# Tuning a minibinder against ribosomal protein uL23

The target is the bacterial large ribosomal subunit protein uL23.

Target sequence: MKNAHDIIRRPLVTEKSMGLAERQVYTFEVAGDANKIEIAKAVETVFPGVKVVKVNTMWVPAKRKRFGRHVGYTSKWKKAMVTLTEDSQQLDFFGQA

Starting binder sequence: HELSPLEIGIRILRRWVRDAEKHIAEIERLLANAEEEGYSEEEVEELREMYREYQAELQFSRYTLARYEAELAQQQ

Every structure and binding change here is computed by a model, not measured.

## 1. p.Tyr54Glu

Per the model, p.Tyr54Glu probably lowers affinity for the target. Tyr54, on the binder's second helix, only grazes the target's Arg10. Glutamate might seem a natural partner for arginine, but the mutant cannot be placed reliably on the target, so there are no new contacts to explain the loss. The starting design remains the running best.

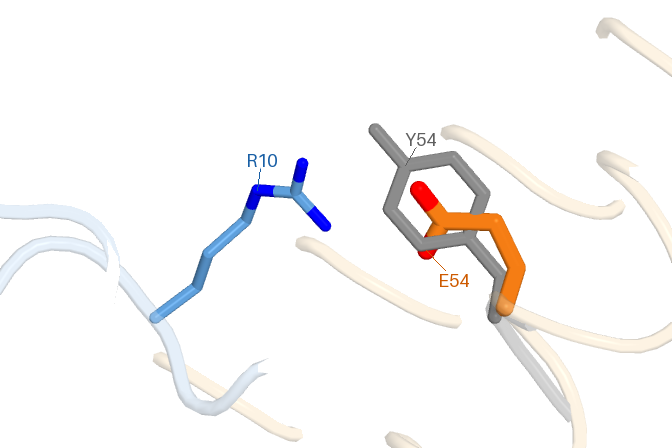
The p.Tyr54Glu change beside target Arg10, with the old side chain in gray, the new one in orange and the target in blue. Only one of the repeated predictions is pictured each time, with dashes for its possible hydrogen bonds; a bond that most other predictions lack is treated as absent in the text.

## 2. p.Tyr39Leu + p.Phe60Leu

For p.Tyr39Leu + p.Phe60Leu, the predicted consequence is a large loss of binding. Tyr39, in the binder's connecting loop, rests on target Phe67 and Gly68, while binder Phe60, on helix 2, nestles among the target's Pro11, Phe47, Leu91, Asp92 and Phe93. With both rings gone, no convincing complex emerges. Leucine may fill that mostly greasy patch poorly, but neither change is tested alone. Both are dropped.

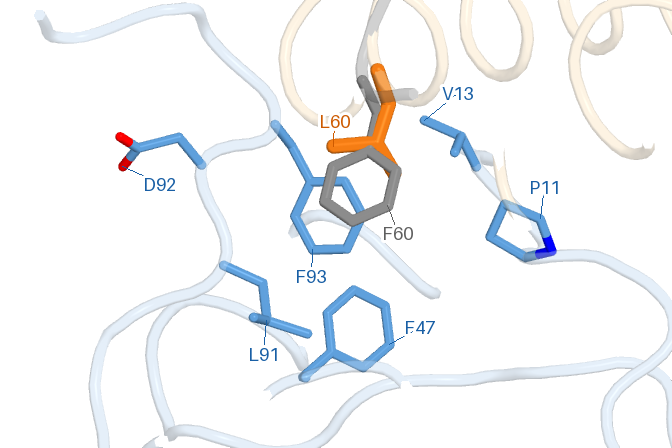
The p.Phe60Leu change among target Pro11, Phe47, Leu91 and Phe93.

## 3. p.Gln59Ala + p.Tyr63His

With p.Gln59Ala + p.Tyr63His, predicted binding stays about level with the running best. On helix 2, alanine gives up Gln59's contact with target Gly95. Histidine lies against target Asp92, as the tyrosine does, and adds a hydrogen bond to it. The trade brings no clear benefit and is not kept.

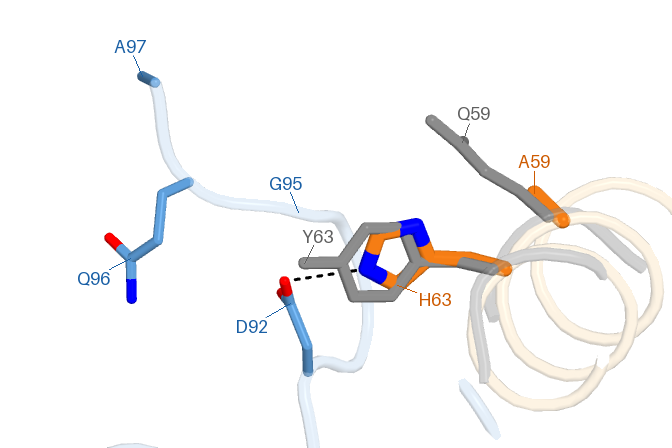
The changes p.Gln59Ala + p.Tyr63His near target Asp92 and Gly95.

## 4. p.Glu57Lys + p.Tyr68Gln

The model suggests that p.Glu57Lys + p.Tyr68Gln sharply lowers affinity. On helix 2, Glu57 forms a salt bridge with target Arg10, and Tyr68 covers target Phe47 and Pro48 while hydrogen bonding to target Gln89. The mutant has no dependable bound arrangement and is discarded. Repulsion between lysine and arginine, loss of the aromatic ring, or both could be responsible.

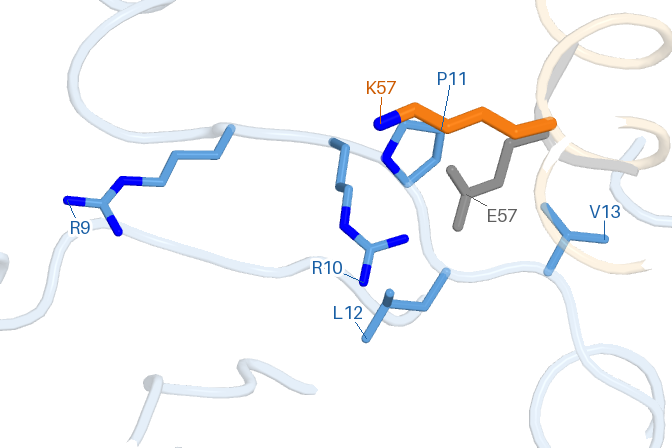
The p.Glu57Lys change, laid onto the earlier design's pose, near target Arg10, Pro11 and Val13.

## 5. p.Glu53Asn

The computed consequence of p.Glu53Asn for complex formation is a gain. Glu53, on helix 2, sits against target Thr14; the shorter, neutral asparagine only brushes target Val13 and Thr14. Binder Glu57 also picks up contact with target Leu12. Removing a charge with no salt-bridge partner may let this stretch settle more comfortably. This mutant becomes the running best.

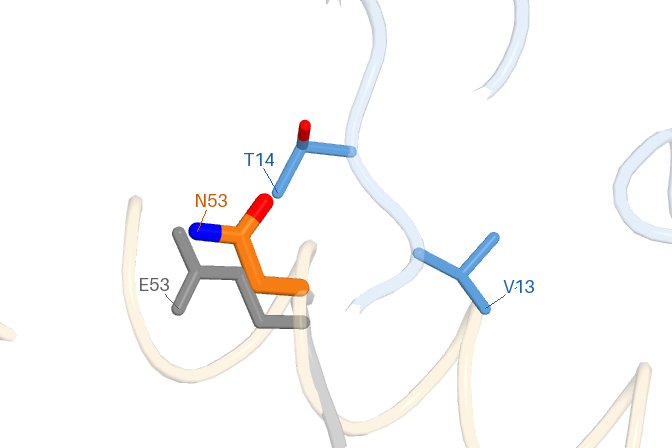
The p.Glu53Asn change beside target Val13 and Thr14.

## 6. p.Gln59Ala

With p.Gln59Ala alone, modelled binding is essentially unchanged from the running best. Shortening this helix 2 side chain again removes its contact with target Gly95, which suggests that the contact contributes little. Gln59 stays.

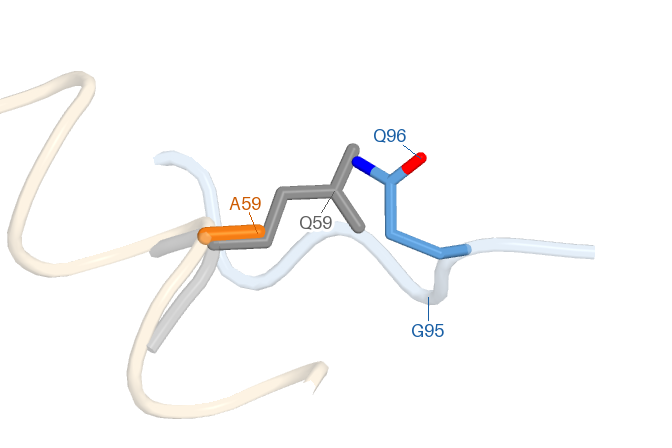
The p.Gln59Ala change near target Gly95 and Gln96.

## 7. p.Tyr39Gly + p.Glu46Gln

Per the model, p.Tyr39Gly + p.Glu46Gln probably leaves affinity much as it is. Glycine in the binder's loop loses the tyrosine's packing against target Phe67 and Gly68. On helix 2, Glu46 skims target Lys63 and Lys65, whereas glutamine skims target Arg66. Neither original side chain appears essential, and the running best stands.

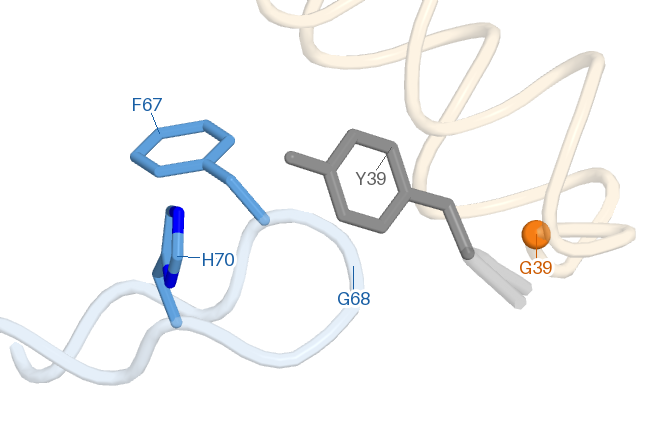
The p.Tyr39Gly change near target Phe67, Gly68 and His70.

## 8. p.Tyr54Arg + p.Tyr63Phe

The pair p.Tyr54Arg + p.Tyr63Phe makes no real difference to predicted complex formation. On helix 2, Arg54 replaces a ring resting on target Arg10 with a nearby like charge. Binder Phe63 loses the tyrosine's contact with target Asp92, and binder Arg67 loses its salt bridge to that aspartate. A new hydrogen bond from binder Glu57 to the backbone of target Val13 may compensate. Neither change is adopted.

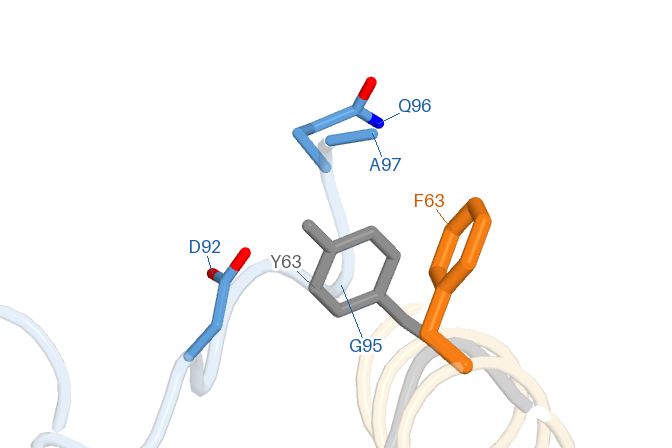
The p.Tyr63Phe change near target Asp92 and Gly95.

## 9. p.Leu3Pro + p.Ala56Gly

With p.Leu3Pro + p.Ala56Gly, predicted binding improves on the running best. Position 3, in the binder's opening loop, makes no lasting target contact as either residue. On helix 2, Ala56 presses against target Val13, which glycine hardly reaches. The contacts do not explain the gain, and neither change can take sole credit. Both are carried forward.

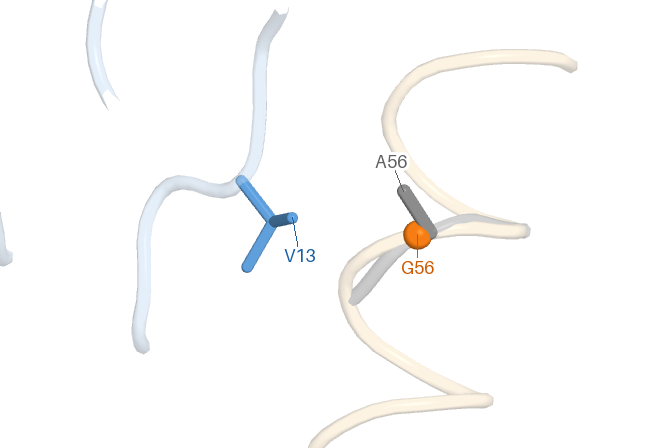
The p.Ala56Gly change beside target Val13.

## 10. p.Pro5Lys + p.Gln59Arg

The model expects p.Pro5Lys + p.Gln59Arg to have little effect on affinity. Pro5, on helix 1, leans on target Pro48; lysine makes only glancing contact with target Glu44, Thr45 and Pro48. On helix 2, arginine brushes target Phe94 much as Gln59 does. Neither new charge finds a firm partner, and neither is kept.

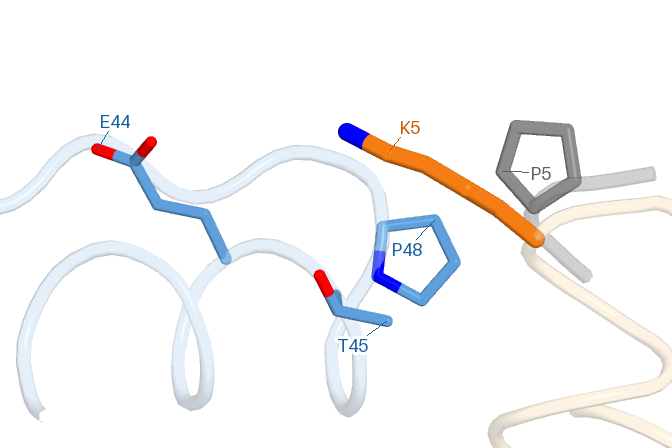
The p.Pro5Lys change near target Glu44, Thr45 and Pro48.

## 11. p.Thr64His

For p.Thr64His, the computed result is a loss in binding. Thr64, on helix 2, touches target Phe47. Histidine keeps that contact, reaches target Leu91 and hydrogen bonds to its backbone. Binder Arg15 and Phe60 also gain contacts, but binder Pro5 leaves target Pro48 and binder Tyr63 leaves target Asp92. The bulkier ring may shift the binder unfavorably, so threonine stays.

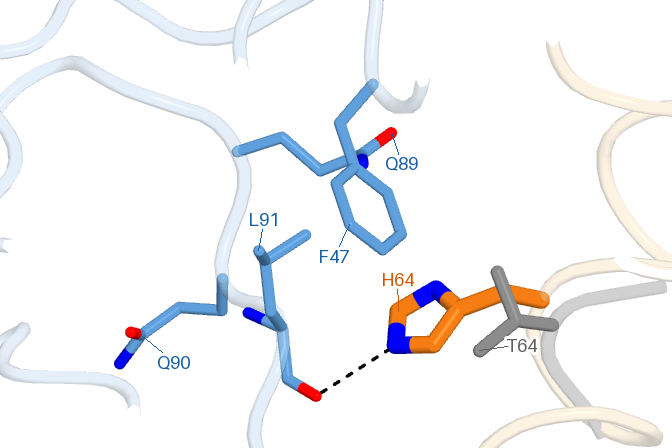
The p.Thr64His change near target Phe47, Gln89 and Leu91.

## 12. p.Glu57Ile + p.Phe60Tyr

With p.Glu57Ile + p.Phe60Tyr, predicted binding deteriorates severely, and the model cannot settle on a complex. Both changes are on helix 2. Isoleucine cannot reproduce Glu57's salt bridge with target Arg10, and tyrosine would bring a polar hydroxyl toward the target's nonpolar Pro11, Phe47 and Leu91. Either could be costly, and both are discarded.

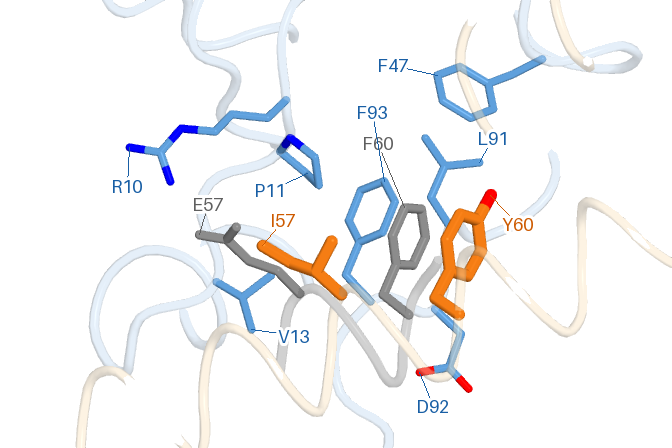
The changes p.Glu57Ile + p.Phe60Tyr near target Arg10, Pro11, Phe47 and Leu91.

## 13. p.Tyr39Leu + p.Glu43His

According to the model, p.Tyr39Leu + p.Glu43His probably does not alter affinity much. The binder's loop residue Tyr39 and helix 2 residue Glu43 both contact target Phe67. Afterward, leucine grazes target Gly68, while histidine lies against target Arg66 and hydrogen bonds to its backbone. The pair is not kept, but the tolerance of Leu39 here points toward p.Phe60Leu as the likelier problem in mutant 2.

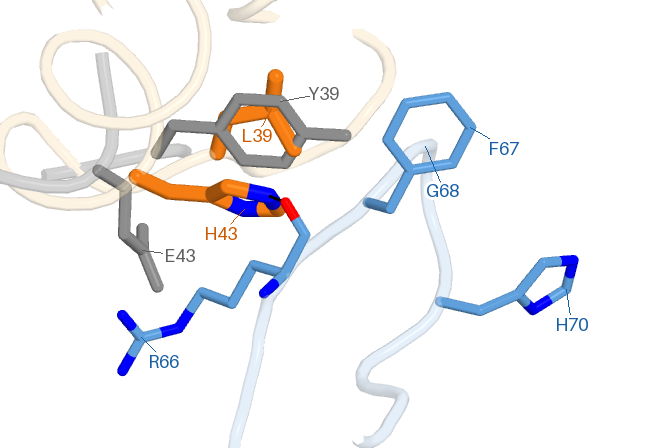
The changes p.Tyr39Leu + p.Glu43His near target Arg66, Phe67 and Gly68.

## 14. p.Glu57Tyr + p.Tyr63Phe

For p.Glu57Tyr + p.Tyr63Phe, the prediction is no appreciable difference in binding. On helix 2, Tyr57 forfeits the salt bridge but still lies against target Arg10 and Pro11, and Phe63 retains contact with target Asp92. Binder Tyr54 gains contact with target Arg10, while binder Trp16 loses target Arg9 and Phe28. Aromatic packing may be standing in for the charge pair. The running best is unchanged.

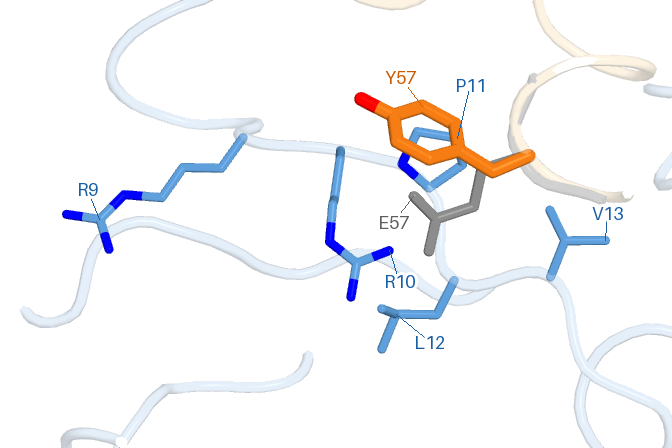
The p.Glu57Tyr change beside target Arg10, Pro11 and Val13.

## 15. p.Ile8Asn + p.Tyr68Ile

With p.Ile8Asn + p.Tyr68Ile, modelled binding falls far below the running best. The binder's Ile8, on helix 1, rests on target Thr45, and its Tyr68, on helix 2, engages target Phe47, Pro48 and Gln89. No reliable complex is found for the mutant, which is dropped. Losing Tyr68's ring and hydroxyl would also fit mutant 4, though the polar asparagine may share the blame.

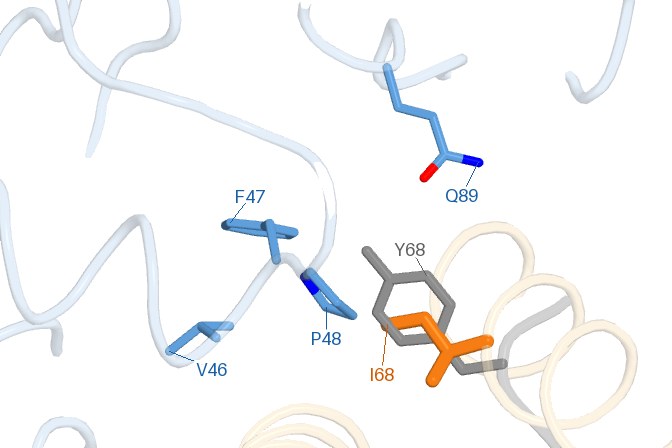
The p.Tyr68Ile change near target Phe47, Pro48 and Gln89.

## 16. p.Tyr63Ala + p.Arg67Phe

Per the model, p.Tyr63Ala + p.Arg67Phe probably weakens binding. On helix 2, position 63 switches from target Asp92 to target Phe93, and phenylalanine replaces Arg67's faint contacts with packing against target Gln89 and Phe93. Meanwhile, binder Tyr68 loses both its packing and its hydrogen bond with target Gln89. That disruption may outweigh the new contacts, and the pair is set aside.

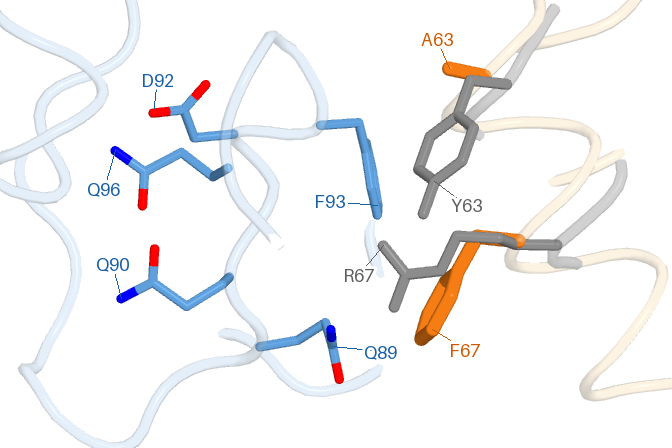
The changes p.Tyr63Ala + p.Arg67Phe near target Gln89, Asp92 and Phe93.

## 17. p.Arg11Ser + p.Met50Glu

The predicted effect of p.Arg11Ser + p.Met50Glu on complex formation is a gain. Position 11, on helix 1, has no persistent target contact before or after. On helix 2, Met50's packing against target Phe67 gives way to a salt bridge between glutamate and target Lys65, and binder Tyr54 gains contact with target Arg10. The charge pair is a plausible cause, although the serine's part is not separated out. Both changes join the running best.

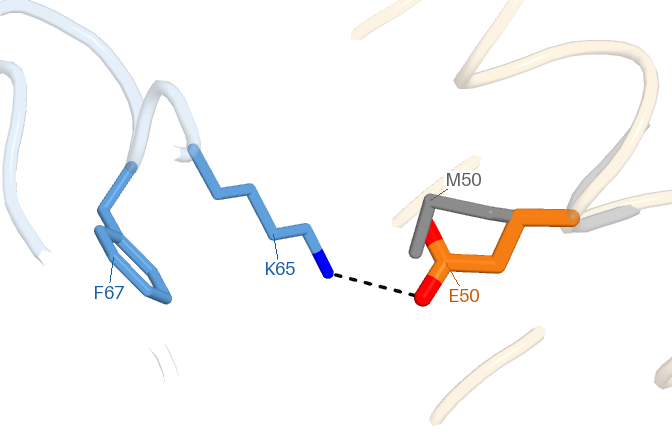
The p.Met50Glu change beside target Lys65 and Phe67.

## 18. p.Leu30Met + p.Tyr54Ile

With p.Leu30Met + p.Tyr54Ile, computed binding deteriorates relative to the running best. On helix 1, Leu30 skims target Gly68, whereas methionine settles on target Phe67. Binder Tyr39 and Glu43 also move onto that ring, and Glu43 loses its salt bridge with target Arg66. On helix 2, isoleucine scarcely reaches target Arg10, where Tyr54 rests. Either disturbance could explain the decline, and neither change is kept.

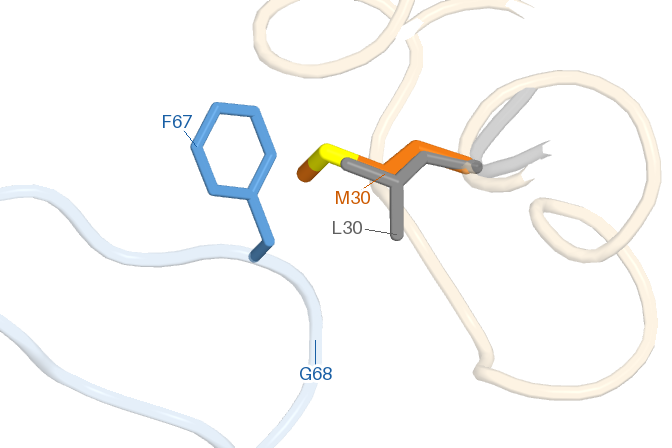
The p.Leu30Met change near target Phe67 and Gly68.

## 19. p.Thr64His

Applied to the updated running best, p.Thr64His probably lowers affinity again, according to the model. The helix 2 histidine adds target Leu91 to threonine's contact with target Phe47. Elsewhere, binder Pro5, Arg15 and Glu43 lose their packing against target Pro48, His5 and Arg66, respectively. As before, extra bulk here seems to unsettle distant contacts, and threonine remains.

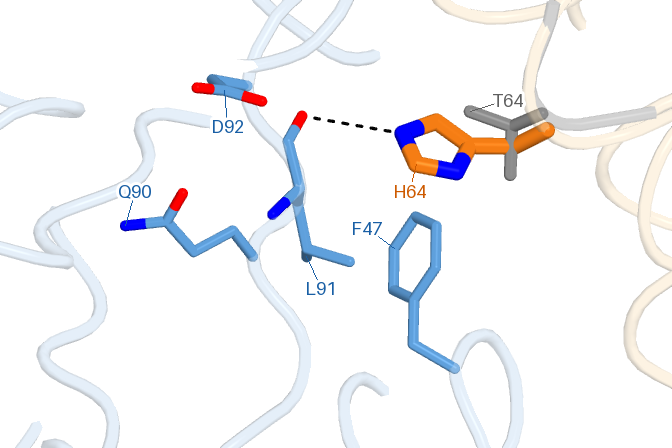
The p.Thr64His change near target Phe47, Leu91 and Asp92.

## The final design and what uL23 wants

The best design is mutant 17, which carries p.Leu3Pro + p.Arg11Ser + p.Met50Glu + p.Glu53Asn + p.Ala56Gly. It is predicted to bind far better than the starting design, with a confidently modelled interface.

Final binder sequence: HEPSPLEIGISILRRWVRDAEKHIAEIERLLANAEEEGYSEEEVEELREEYRNYQGELQFSRYTLARYEAELAQQQ

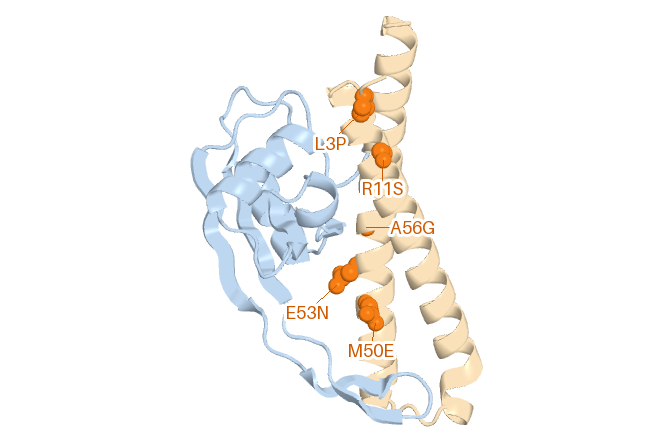
The final complex, with the target in pale blue, the binder in pale orange and the side chains that differ from the start as orange spheres.

The predictions favor an aromatic core around target Pro11 and Phe47. The binder's Phe60 fills a largely hydrophobic patch, and its Tyr68 combines ring packing with a hydrogen bond to target Gln89. Every mutant that replaces either fares far worse, though always alongside another change. From helix 1, binder Trp16 lies against the same region and Ile12 packs nearby; both look important, but neither is tested.

Around that core, the model favors neutral asparagine over glutamate at binder position 53, the only improvement traced to a single change. An acidic residue at 50, facing target Lys65, and glycine at 56 each belong to a favorable pair. Position 57 appears to accept either a salt-bridging glutamate or a tyrosine against target Arg10, while positions 39 and 59 are forgiving.

The predictions argue against histidine in place of the binder's compact Thr64, glutamate at 54, and changes that disturb its Phe60 or Tyr68. They favor preserving the fit of the aromatic core and adjusting the polar side chains around it.